# Reading an interface, one mutation at a time: a minibinder against a LytTR-type domain

The target is the HTH LytTR-type domain-containing protein from Tetragenococcus osmophilus.

Target sequence: MIMVNMEEILAIEASKGVTKIYTKTKTYQTQTSLTYWQQKLDKQMFMRVHRSFVVKIDEIQEIQPWFNHTYRLTLTGDLKIPVSRSYLKSFREKVGI

Starting design, the first template: EELERILEKLRDYPERKKEVVVRVEPSKKRGKIYYAKFYFENGNFATYRIRATKKGRFFLAEVDVFDKEGNFLRELFVILRMVRRRR

Predicted starting complex, target first:
């Protein structure tokens, strides 16, 4: 069991049967699903941008156009997160691009 | 004022790209959009179109980067969180 401060969370990644929680200080691993985290986290603060990634919106620092008309995000701590095609419309609407 | 703070934060951004800002053209505001142009030591330059979000929690800068001959190199968006610094 791990206790993670929501204010410290940068992004959450689903990776090969584990879920990685990226924070400002360290990365935690848990067996709970990405969908569980998506439901638990405040939808005003977090959004899914890829089948494997949920990000905290306020931690996004840079948005780079990427291959195949997608984006690559840079978050706090130089964390790089892709925005996949399925999420482009919702992402653009949320950040205002 | 607000524009000067925006310009200051934009100067700090190139450090992650290892590009040094050597010249900034006079900036202007037209409606709700701030415009700026930065020149870098390597000869590249970037144009910035900066606007506040609807919620006013941050500014969004649309950045186009060009080489010294004016050829387009890349585009990116930079998020400037002025209000978050007081948290």

Every structure and outcome below is computed, not measured: the effect of each mutation is inferred from how a structure prediction model rates the interface.

## Round 1: p.Ala52Pro

Q: Residue 52 of the binder lies in its third strand. What happens when this small alanine becomes a rigid proline?

A: Very little: the design ranks level with the template, which stays as it was. Neither Ala52 nor Pro52 has a lasting contact with the target. The one recorded shift is elsewhere, where the binder's Tyr13 now also rests against the target's Gln61. A residue that touches nothing probably has little direct say in the interface, which would fit the flat result.

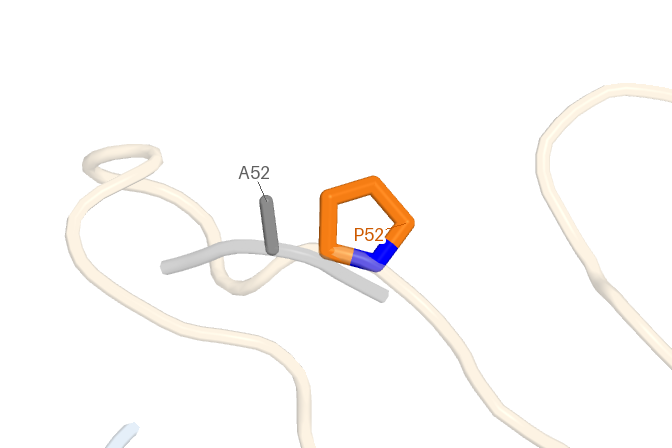
Close-up of p.Ala52Pro, old side chain gray and new one orange, with no target residue (blue) close enough to be drawn. Throughout, dashed lines are the polar contacts of just the one model drawn; the description keeps to bonds found in a majority of the models.

## Round 2: p.Arg51Leu, p.Phe77Met and p.Ile79Lys

Q: Three binder residues change together: Arg51 in strand 3, and Phe77 and Ile79 in strand 5. One loses a charge, one loses an aromatic ring and one gains a charge. Does the interface tolerate that?

A: No, the design ranks lower and the template is kept. In the template, the side chain of Arg51 hydrogen-bonds to the backbone of the target's Gly96. Phe77 sits against the target's Ile63 and Ile97, and Ile79 against Ile60 and Gln61, while the backbones of these two binder residues pair with Ile63 and Gln61. With the three mutations, the model no longer places the binder reliably, so there are no new contacts to compare. Putting a charged lysine where an oily side chain met Ile60 may be part of the trouble, but the round cannot separate the three.

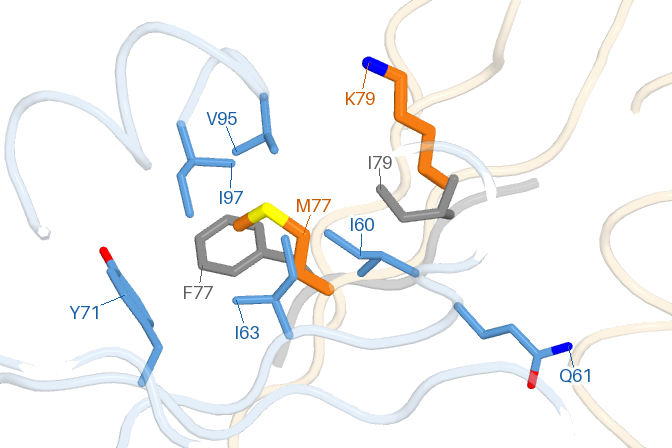
Close-up of p.Ile79Lys and p.Phe77Met, the variant laid onto the earlier design's pose, with the target's Ile60, Gln61, Ile63, Tyr71, Val95 and Ile97.

## Round 3: p.Glu75Phe

Q: Glu75 is in strand 5 of the binder. What if its acidic side chain gives way to a large aromatic one?

A: The modelled interaction gets stronger, and Phe75 joins the template. Both the old glutamate and the new phenylalanine lie against the target's Pro65, so the partner is unchanged and only the chemistry differs. A likely reason is that an oily aromatic ring suits a proline better than a charged carboxylate does. As this is a single mutation, the predicted gain belongs to it alone.

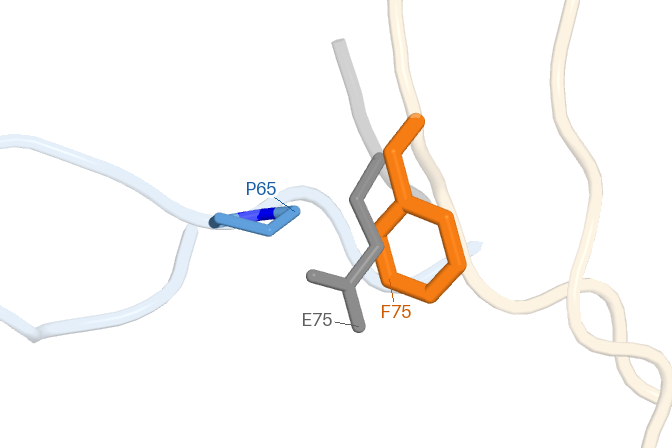
Close-up of p.Glu75Phe, with the target's Pro65.

## Round 4: p.Lys17Tyr and p.Phe77Met

Q: Now Lys17, in the binder's first helix, becomes tyrosine, while Phe77 in strand 5 becomes methionine. Can a flexible oily chain stand in for the ring?

A: This pair ranks lower, so the template keeps Lys17 and Phe77. Yet Met77 appears to lose nothing: its backbone still pairs with the target's Ile63, its side chain still meets Ile63 and Ile97, and it reaches Tyr71 as well. Residue 17 has no lasting contact before or after. The contacts therefore don't explain the drop, and either mutation could be responsible.

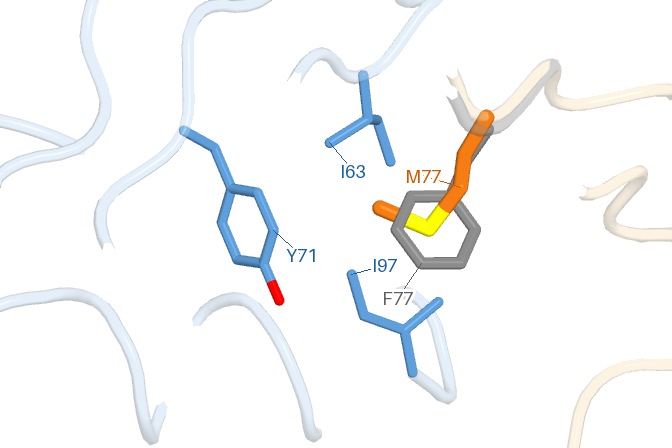
Close-up of p.Phe77Met, with the target's Ile63, Tyr71 and Ile97.

## Round 5: p.Phe58Asn and p.Ile79Leu

Q: Phe58 in strand 4 becomes a small polar asparagine, and Ile79 in strand 5 becomes its close relative leucine. Which way does the balance tip?

A: Neither way, since the design ranks about the same and the template does not change. Phe58 had been resting against the target's Val95, whereas Asn58 only grazes the target's Asp58. The binder's Arg57 also loses its salt bridge with that aspartate. Leu79 keeps everything Ile79 had: contact with Ile60 and Ile63, and backbone pairing with Gln61. On contacts alone a loss would seem natural, so the level result remains unexplained.

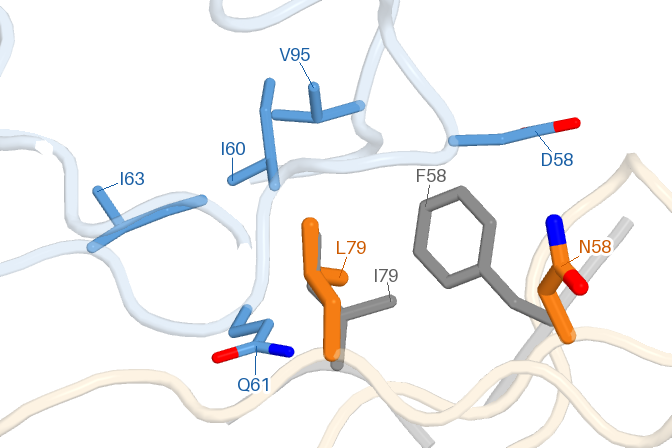
Close-up of p.Ile79Leu and p.Phe58Asn, with the target's Asp58, Ile60, Gln61, Ile63 and Val95.

## Round 6: p.Lys55Leu and p.Ile79Leu

Q: The leucine at position 79 is tried again, this time beside a change in a binder loop, where Lys55 also becomes leucine. What does this pairing do?

A: It ranks higher, and both leucines enter the template. Lys55 had no lasting partner, while Leu55 lies against the target's Lys94. Leu79 again reproduces the contacts of Ile79. There are costs too: the binder's Arg81 loses its hydrogen bonds to the backbone of Ile57 and Ile60 and its contact with Asp58, though Phe58 now touches that aspartate. One plausible reason for the gain is that a neutral side chain sits more easily near Lys94 than another positive charge. Still, the two mutations came together and share the credit.

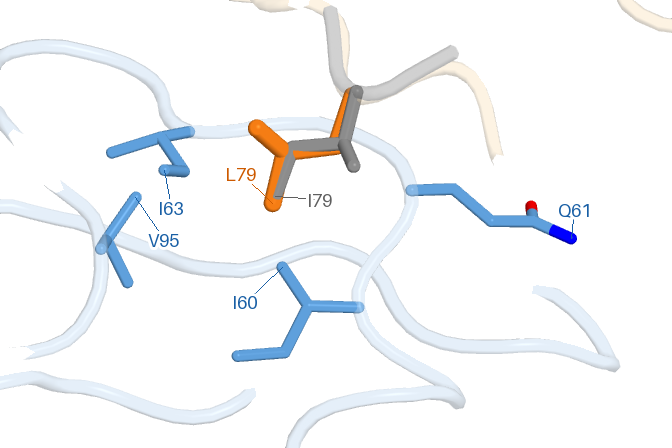
Close-up of p.Ile79Leu, with the target's Ile60, Gln61, Ile63 and Val95.

## Round 7: p.Thr53Ser and p.Leu60Ile

Q: Both mutations are gentle. Thr53, in a loop, becomes serine, and Leu60, in strand 4, becomes isoleucine. Can moving a branch by one carbon matter?

A: Apparently so, as the modelled interaction gets stronger and the template takes on both. Leu60 met only the target's Ile97, but Ile60 lies against Val95, Gly96 and Ile97. Residue 53 just brushes Val95 in either form. Around them, the binder's Arg57 gains Met45, Arg81 regains Asp58, and Phe58 trades Asp58 for Val95. Broader contact between oily side chains is a reasonable explanation, though serine's share was not tested separately.

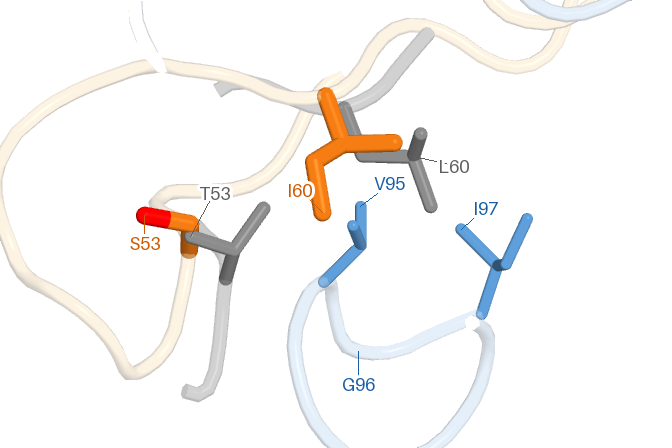
Close-up of p.Leu60Ile and p.Thr53Ser, with the target's Val95, Gly96 and Ile97.

## Round 8: p.Ser27Gly

Q: Ser27 is in a binder loop. What can removing its side chain do?

A: The design ranks higher, and Gly27 becomes part of the template. Nothing at the interface accounts for this. Residue 27 doesn't reach the target in either form, and the only recorded change is a loss, that of Tyr13's contact with the target's Glu62. Glycine gives a loop more freedom, which might help the binder's own fold, but the contacts can't confirm that.

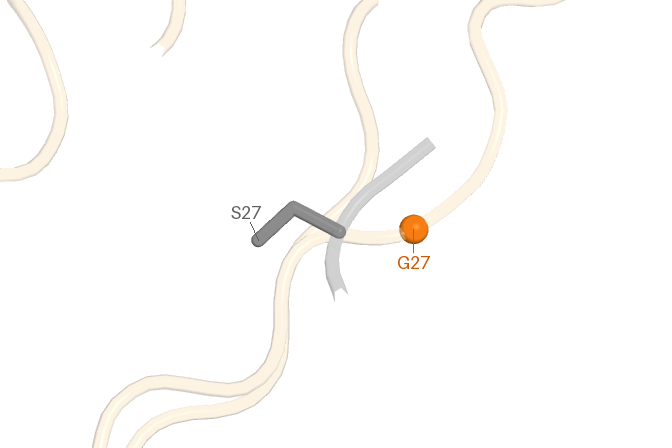
Close-up of p.Ser27Gly, with no target residue close enough to be drawn.

## Round 9: p.Tyr13Arg

Q: Tyr13 sits in helix 1. What if its aromatic ring is replaced by a long, positively charged chain?

A: The ranking hardly moves, and the template keeps Tyr13. The tyrosine rests against the target's Gln61, while Arg13 makes only passing contact with Gln61 and Glu62. Arginine's charge should suit the acidic Glu62, but no firm salt bridge forms in this model, which may be why nothing is gained.

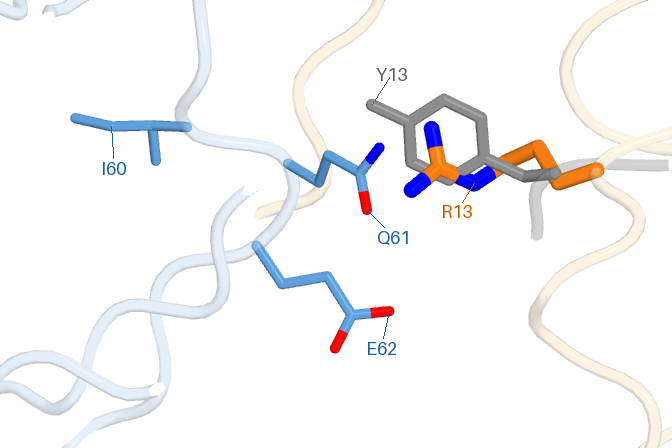
Close-up of p.Tyr13Arg, with the target's Ile60, Gln61 and Glu62.

## Round 10: p.Ile60Tyr

Q: Position 60 in strand 4 is changed again, from isoleucine to the much larger tyrosine. Is there room?

A: Probably not: the design ranks far lower, and Ile60 stays in the template. Ile60 lies against the target's Val95 and Ile97. With Tyr60, the model can't settle on a reliable placement, so no new contacts can be read. The likeliest reason is size, because leucine and isoleucine were both accommodated here and tyrosine is far bulkier.

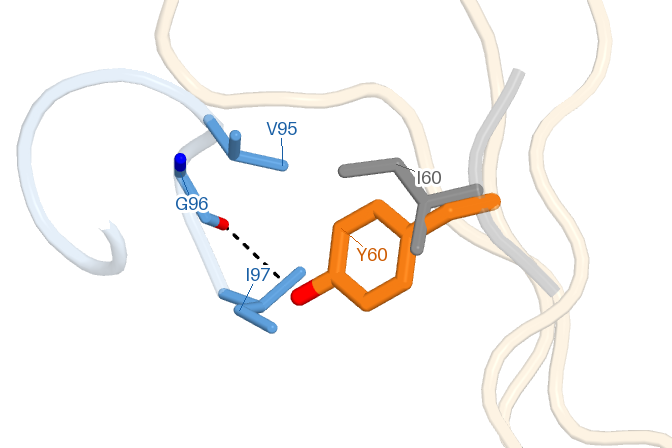
Close-up of p.Ile60Tyr, with the target's Val95, Gly96 and Ile97.

## Round 11: p.Lys17His

Q: Lys17, in helix 1, becomes histidine, which is shorter and mostly uncharged at neutral pH. Does the helix miss its lysine?

A: It seems to, for the modelled interaction gets weaker and the template keeps Lys17. Neither side chain holds a lasting contact with the target, so the contact record is silent on the cause. A loss of positive charge near the acidic Glu62 is possible, but no more than that.

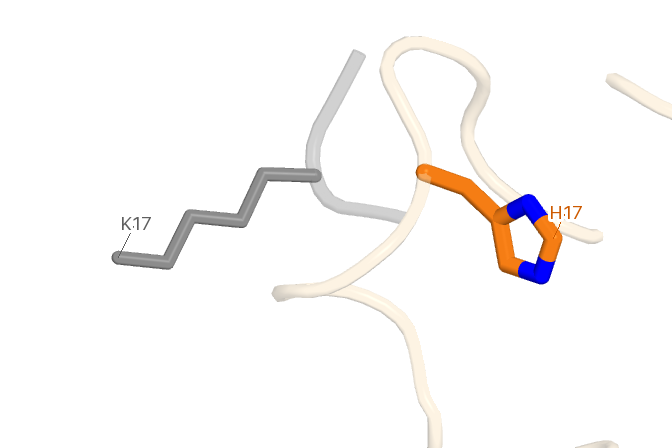
Close-up of p.Lys17His, the old binder laid onto the new pose, with no target residue close enough to be drawn.

## Round 12: p.Tyr13Arg and p.Arg74Lys

Q: Arginine returns at position 13 in helix 1, now with Arg74 in strand 5 changed to lysine. Does the company make a difference?

A: Not to the ranking, which is about level, so the template stands. The contacts do differ, since Arg13 now forms a salt bridge with the target's Glu62 where Tyr13 had rested against Gln61. Residue 74 reaches nothing on the target in either form. Opposite charges make the new bridge sensible, yet it brings no predicted advantage, perhaps because the tyrosine's contact was given up for it.

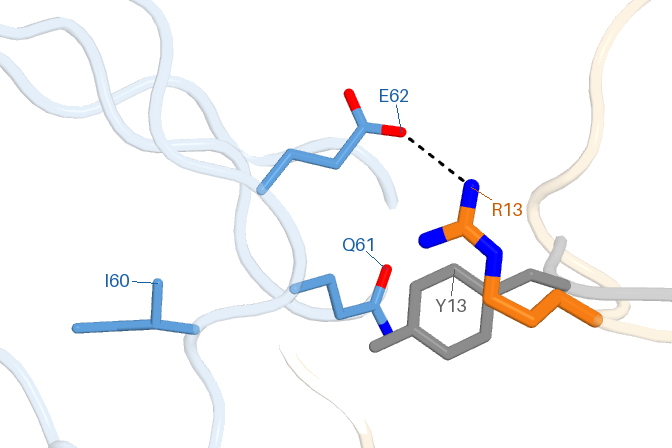
Close-up of p.Tyr13Arg, with the target's Ile60, Gln61 and Glu62.

## Round 13: p.Asp12Glu and p.Lys17His

Q: Histidine is back at position 17, and its helix 1 neighbor Asp12 is lengthened to glutamate. Does this setting suit the histidine any better?

A: No. The pair ranks lower, and the template keeps Asp12 and Lys17. His17 does graze the target's Glu62, which Lys17 did not reach in a lasting way, while residue 12 touches nothing before or after. So slight a contact probably can't make up for the lysine's lost charge, although the part played by Glu12 is unknown.

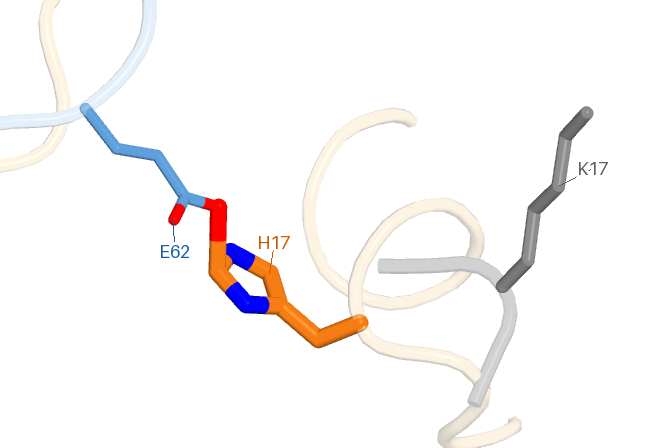
Close-up of p.Lys17His, the old binder laid onto the new pose, with the target's Glu62.

## Round 14: p.Tyr13Arg, p.Pro14Ala and p.Lys17His

Q: Three helix 1 residues change at once: Tyr13 to arginine, Pro14 to alanine and Lys17 to histidine. What do they do as a group?

A: Together they rank higher, and all three enter the template. The side chain of Arg13 hydrogen-bonds to the backbone of the target's Gln61 and rests against that residue, as Tyr13 had. His17 hydrogen-bonds to Glu62 and lies against it, where Lys17 had no lasting contact. Residue 14 meets nothing in either form. Arginine alone ranked level and histidine alone ranked lower, so the gain belongs to the combination. Arg13 may supply the positive charge that His17 lacks, but the part played by Ala14 was never isolated.

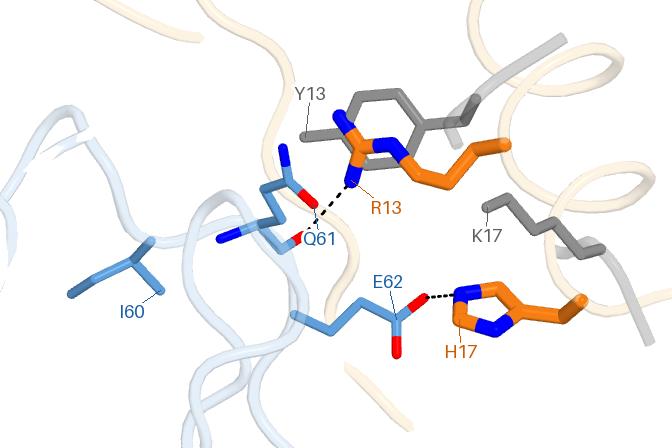
Close-up of p.Tyr13Arg and p.Lys17His, with the target's Ile60, Gln61 and Glu62.

## Round 15: p.Val78Ile

Q: Val78 is in strand 5. Does one extra carbon give it a better grip?

A: There is no sign of it: the design ranks about the same, and Val78 remains in the template. Valine and isoleucine alike only skim the target's Gln61 and Glu62. Both neighbors are polar, so a little more oily surface probably has little to gain.

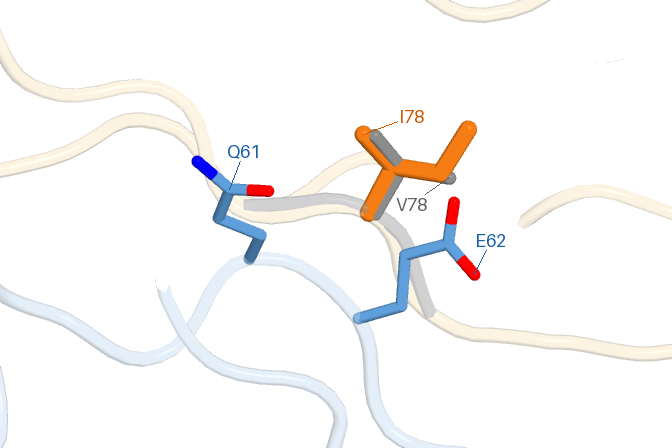
Close-up of p.Val78Ile, with the target's Gln61 and Glu62.

## Round 16: p.Val78Ile and p.Arg81Pro

Q: Isoleucine is tried at 78 once more, and Arg81, near the end of strand 5, becomes proline. How much does that arginine contribute?

A: Little that shows, as the ranking is again about level and the template is unchanged. Arg81 forms a salt bridge with the target's Glu59, but it also lies near Lys24, which has the same charge. Pro81 has no lasting contact at all. Losing an attraction and a repulsion together may roughly cancel out. Ile78 skims Gln61 and Glu62 just as Val78 does.

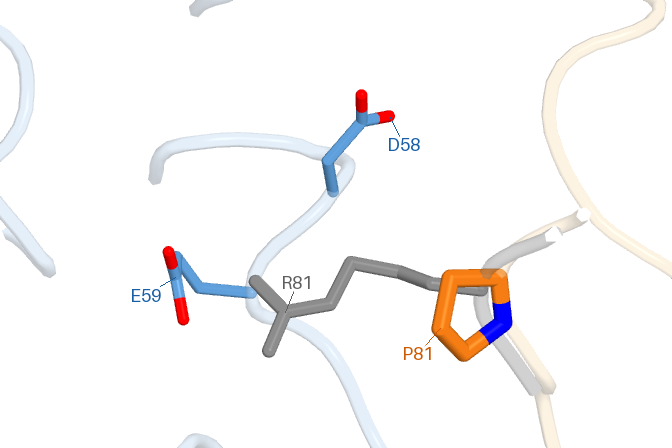
Close-up of p.Arg81Pro, with the target's Asp58 and Glu59.

## Round 17: p.Arg13Asp and p.Leu79His

Q: In helix 1, Arg13 becomes aspartate, reversing its charge. In strand 5, Leu79 becomes histidine. What follows?

A: The design ranks far lower, and the template keeps Arg13 and Leu79. Arg13's hydrogen bond to the backbone of Gln61 is gone, and Asp13 lies against the target's Glu62, negative beside negative. His79 keeps the backbone pairing with Gln61 and adds a side-chain hydrogen bond to the backbone of Ile60, but it loses Leu79's contact with Ile63. Nearby, the binder's Arg57 lets go of Met45, and Phe58 swaps Val95 for Asp58. Charge repulsion at position 13 is a natural suspect, though the two mutations can't be told apart.

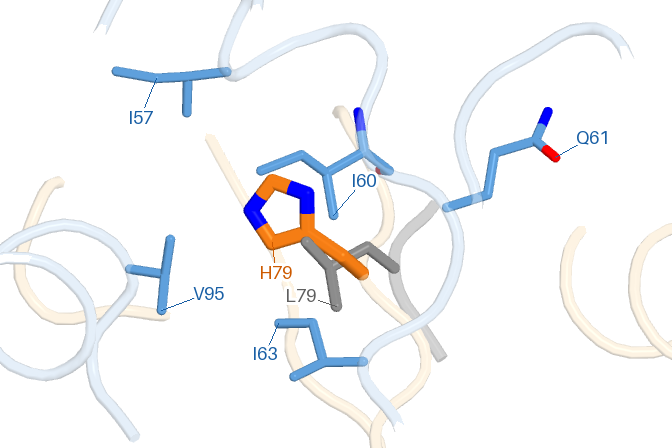
Close-up of p.Leu79His, with the target's Ile57, Ile60, Gln61, Ile63 and Val95.

## Round 18: p.Lys28Pro, p.Tyr35Phe and p.Val83Glu

Q: These three binder residues are spread out: Lys28 in a loop, Tyr35 in strand 2 and Val83 in another loop. Does changing all of them shift the prediction?

A: Hardly. The design ranks about the same, and the template is retained. None of the three positions has a lasting contact with the target, before or after, which fits a result that stays put.

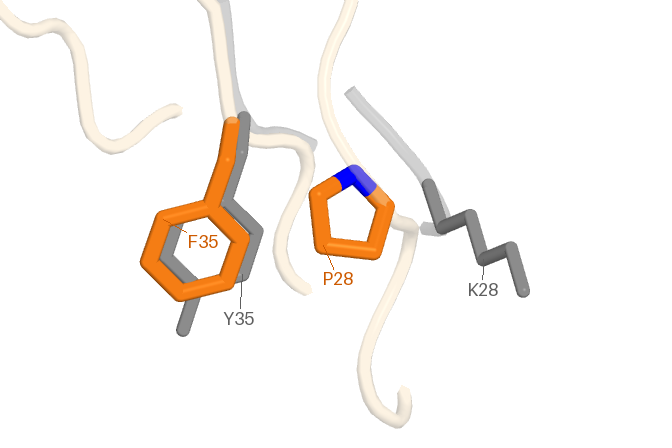
Close-up of p.Lys28Pro and p.Tyr35Phe, with no target residue close enough to be drawn.

## The best design

The template that emerged from round 14 is the best of the run, and it ranks far above the starting design. It carries p.Tyr13Arg, p.Pro14Ala, p.Lys17His, p.Ser27Gly, p.Thr53Ser, p.Lys55Leu, p.Leu60Ile, p.Glu75Phe and p.Ile79Leu. Its interface is modelled with confidence, but whether it binds in reality is unknown.

Final design: EELERILEKLRDRAERHKEVVVRVEPGKKRGKIYYAKFYFENGNFATYRIRASKLGRFFIAEVDVFDKEGNFLRFLFVLLRMVRRRR

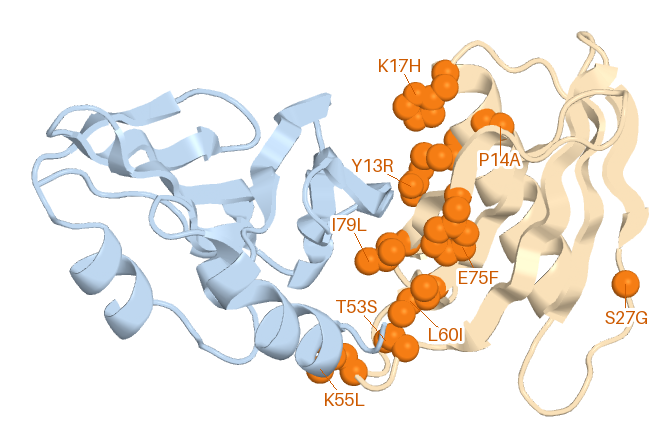
The whole final complex, target pale blue and binder pale orange, with the side chains that differ from the start as orange spheres.

## What this target wants from a binder

The predictions favor an oily strand 5 on the binder, running beside the target's strand from Gln61 to Pro65. Position 75 wants an aromatic side chain against Pro65, the clearest lesson here because that mutation was tested alone. Position 77 is best left as phenylalanine, since both designs with methionine ranked lower, though never with methionine as the only change. Position 79 accepts isoleucine or leucine. Lysine and histidine there each came with a drop, but always alongside other mutations.

Position 60, facing Val95 and Ile97, favors a medium-sized oily side chain. Isoleucine arrived with a gain shared with Ser53, and tyrosine alone was far worse, so bulk is to be avoided.

Helix 1 faces Gln61 and the acidic Glu62. Arg13 and His17 work there as a set with Ala14, while histidine without those partners ranked lower. A negative charge at 13 looks unwise, with the caveat that aspartate was tried only together with His79.

Near Lys94, the predictions favor a neutral, oily residue at 55, a gain shared with Leu79. Arg51, which hydrogen-bonds to the backbone of Gly96, is worth keeping, though its loss was seen only within a trio.

Elsewhere there is more latitude. Designs altered at 58 or 81 held level despite lost contacts, and most changes at positions that don't touch the target did little. Gly27 is the exception, a reminder that contacts don't explain every predicted gain.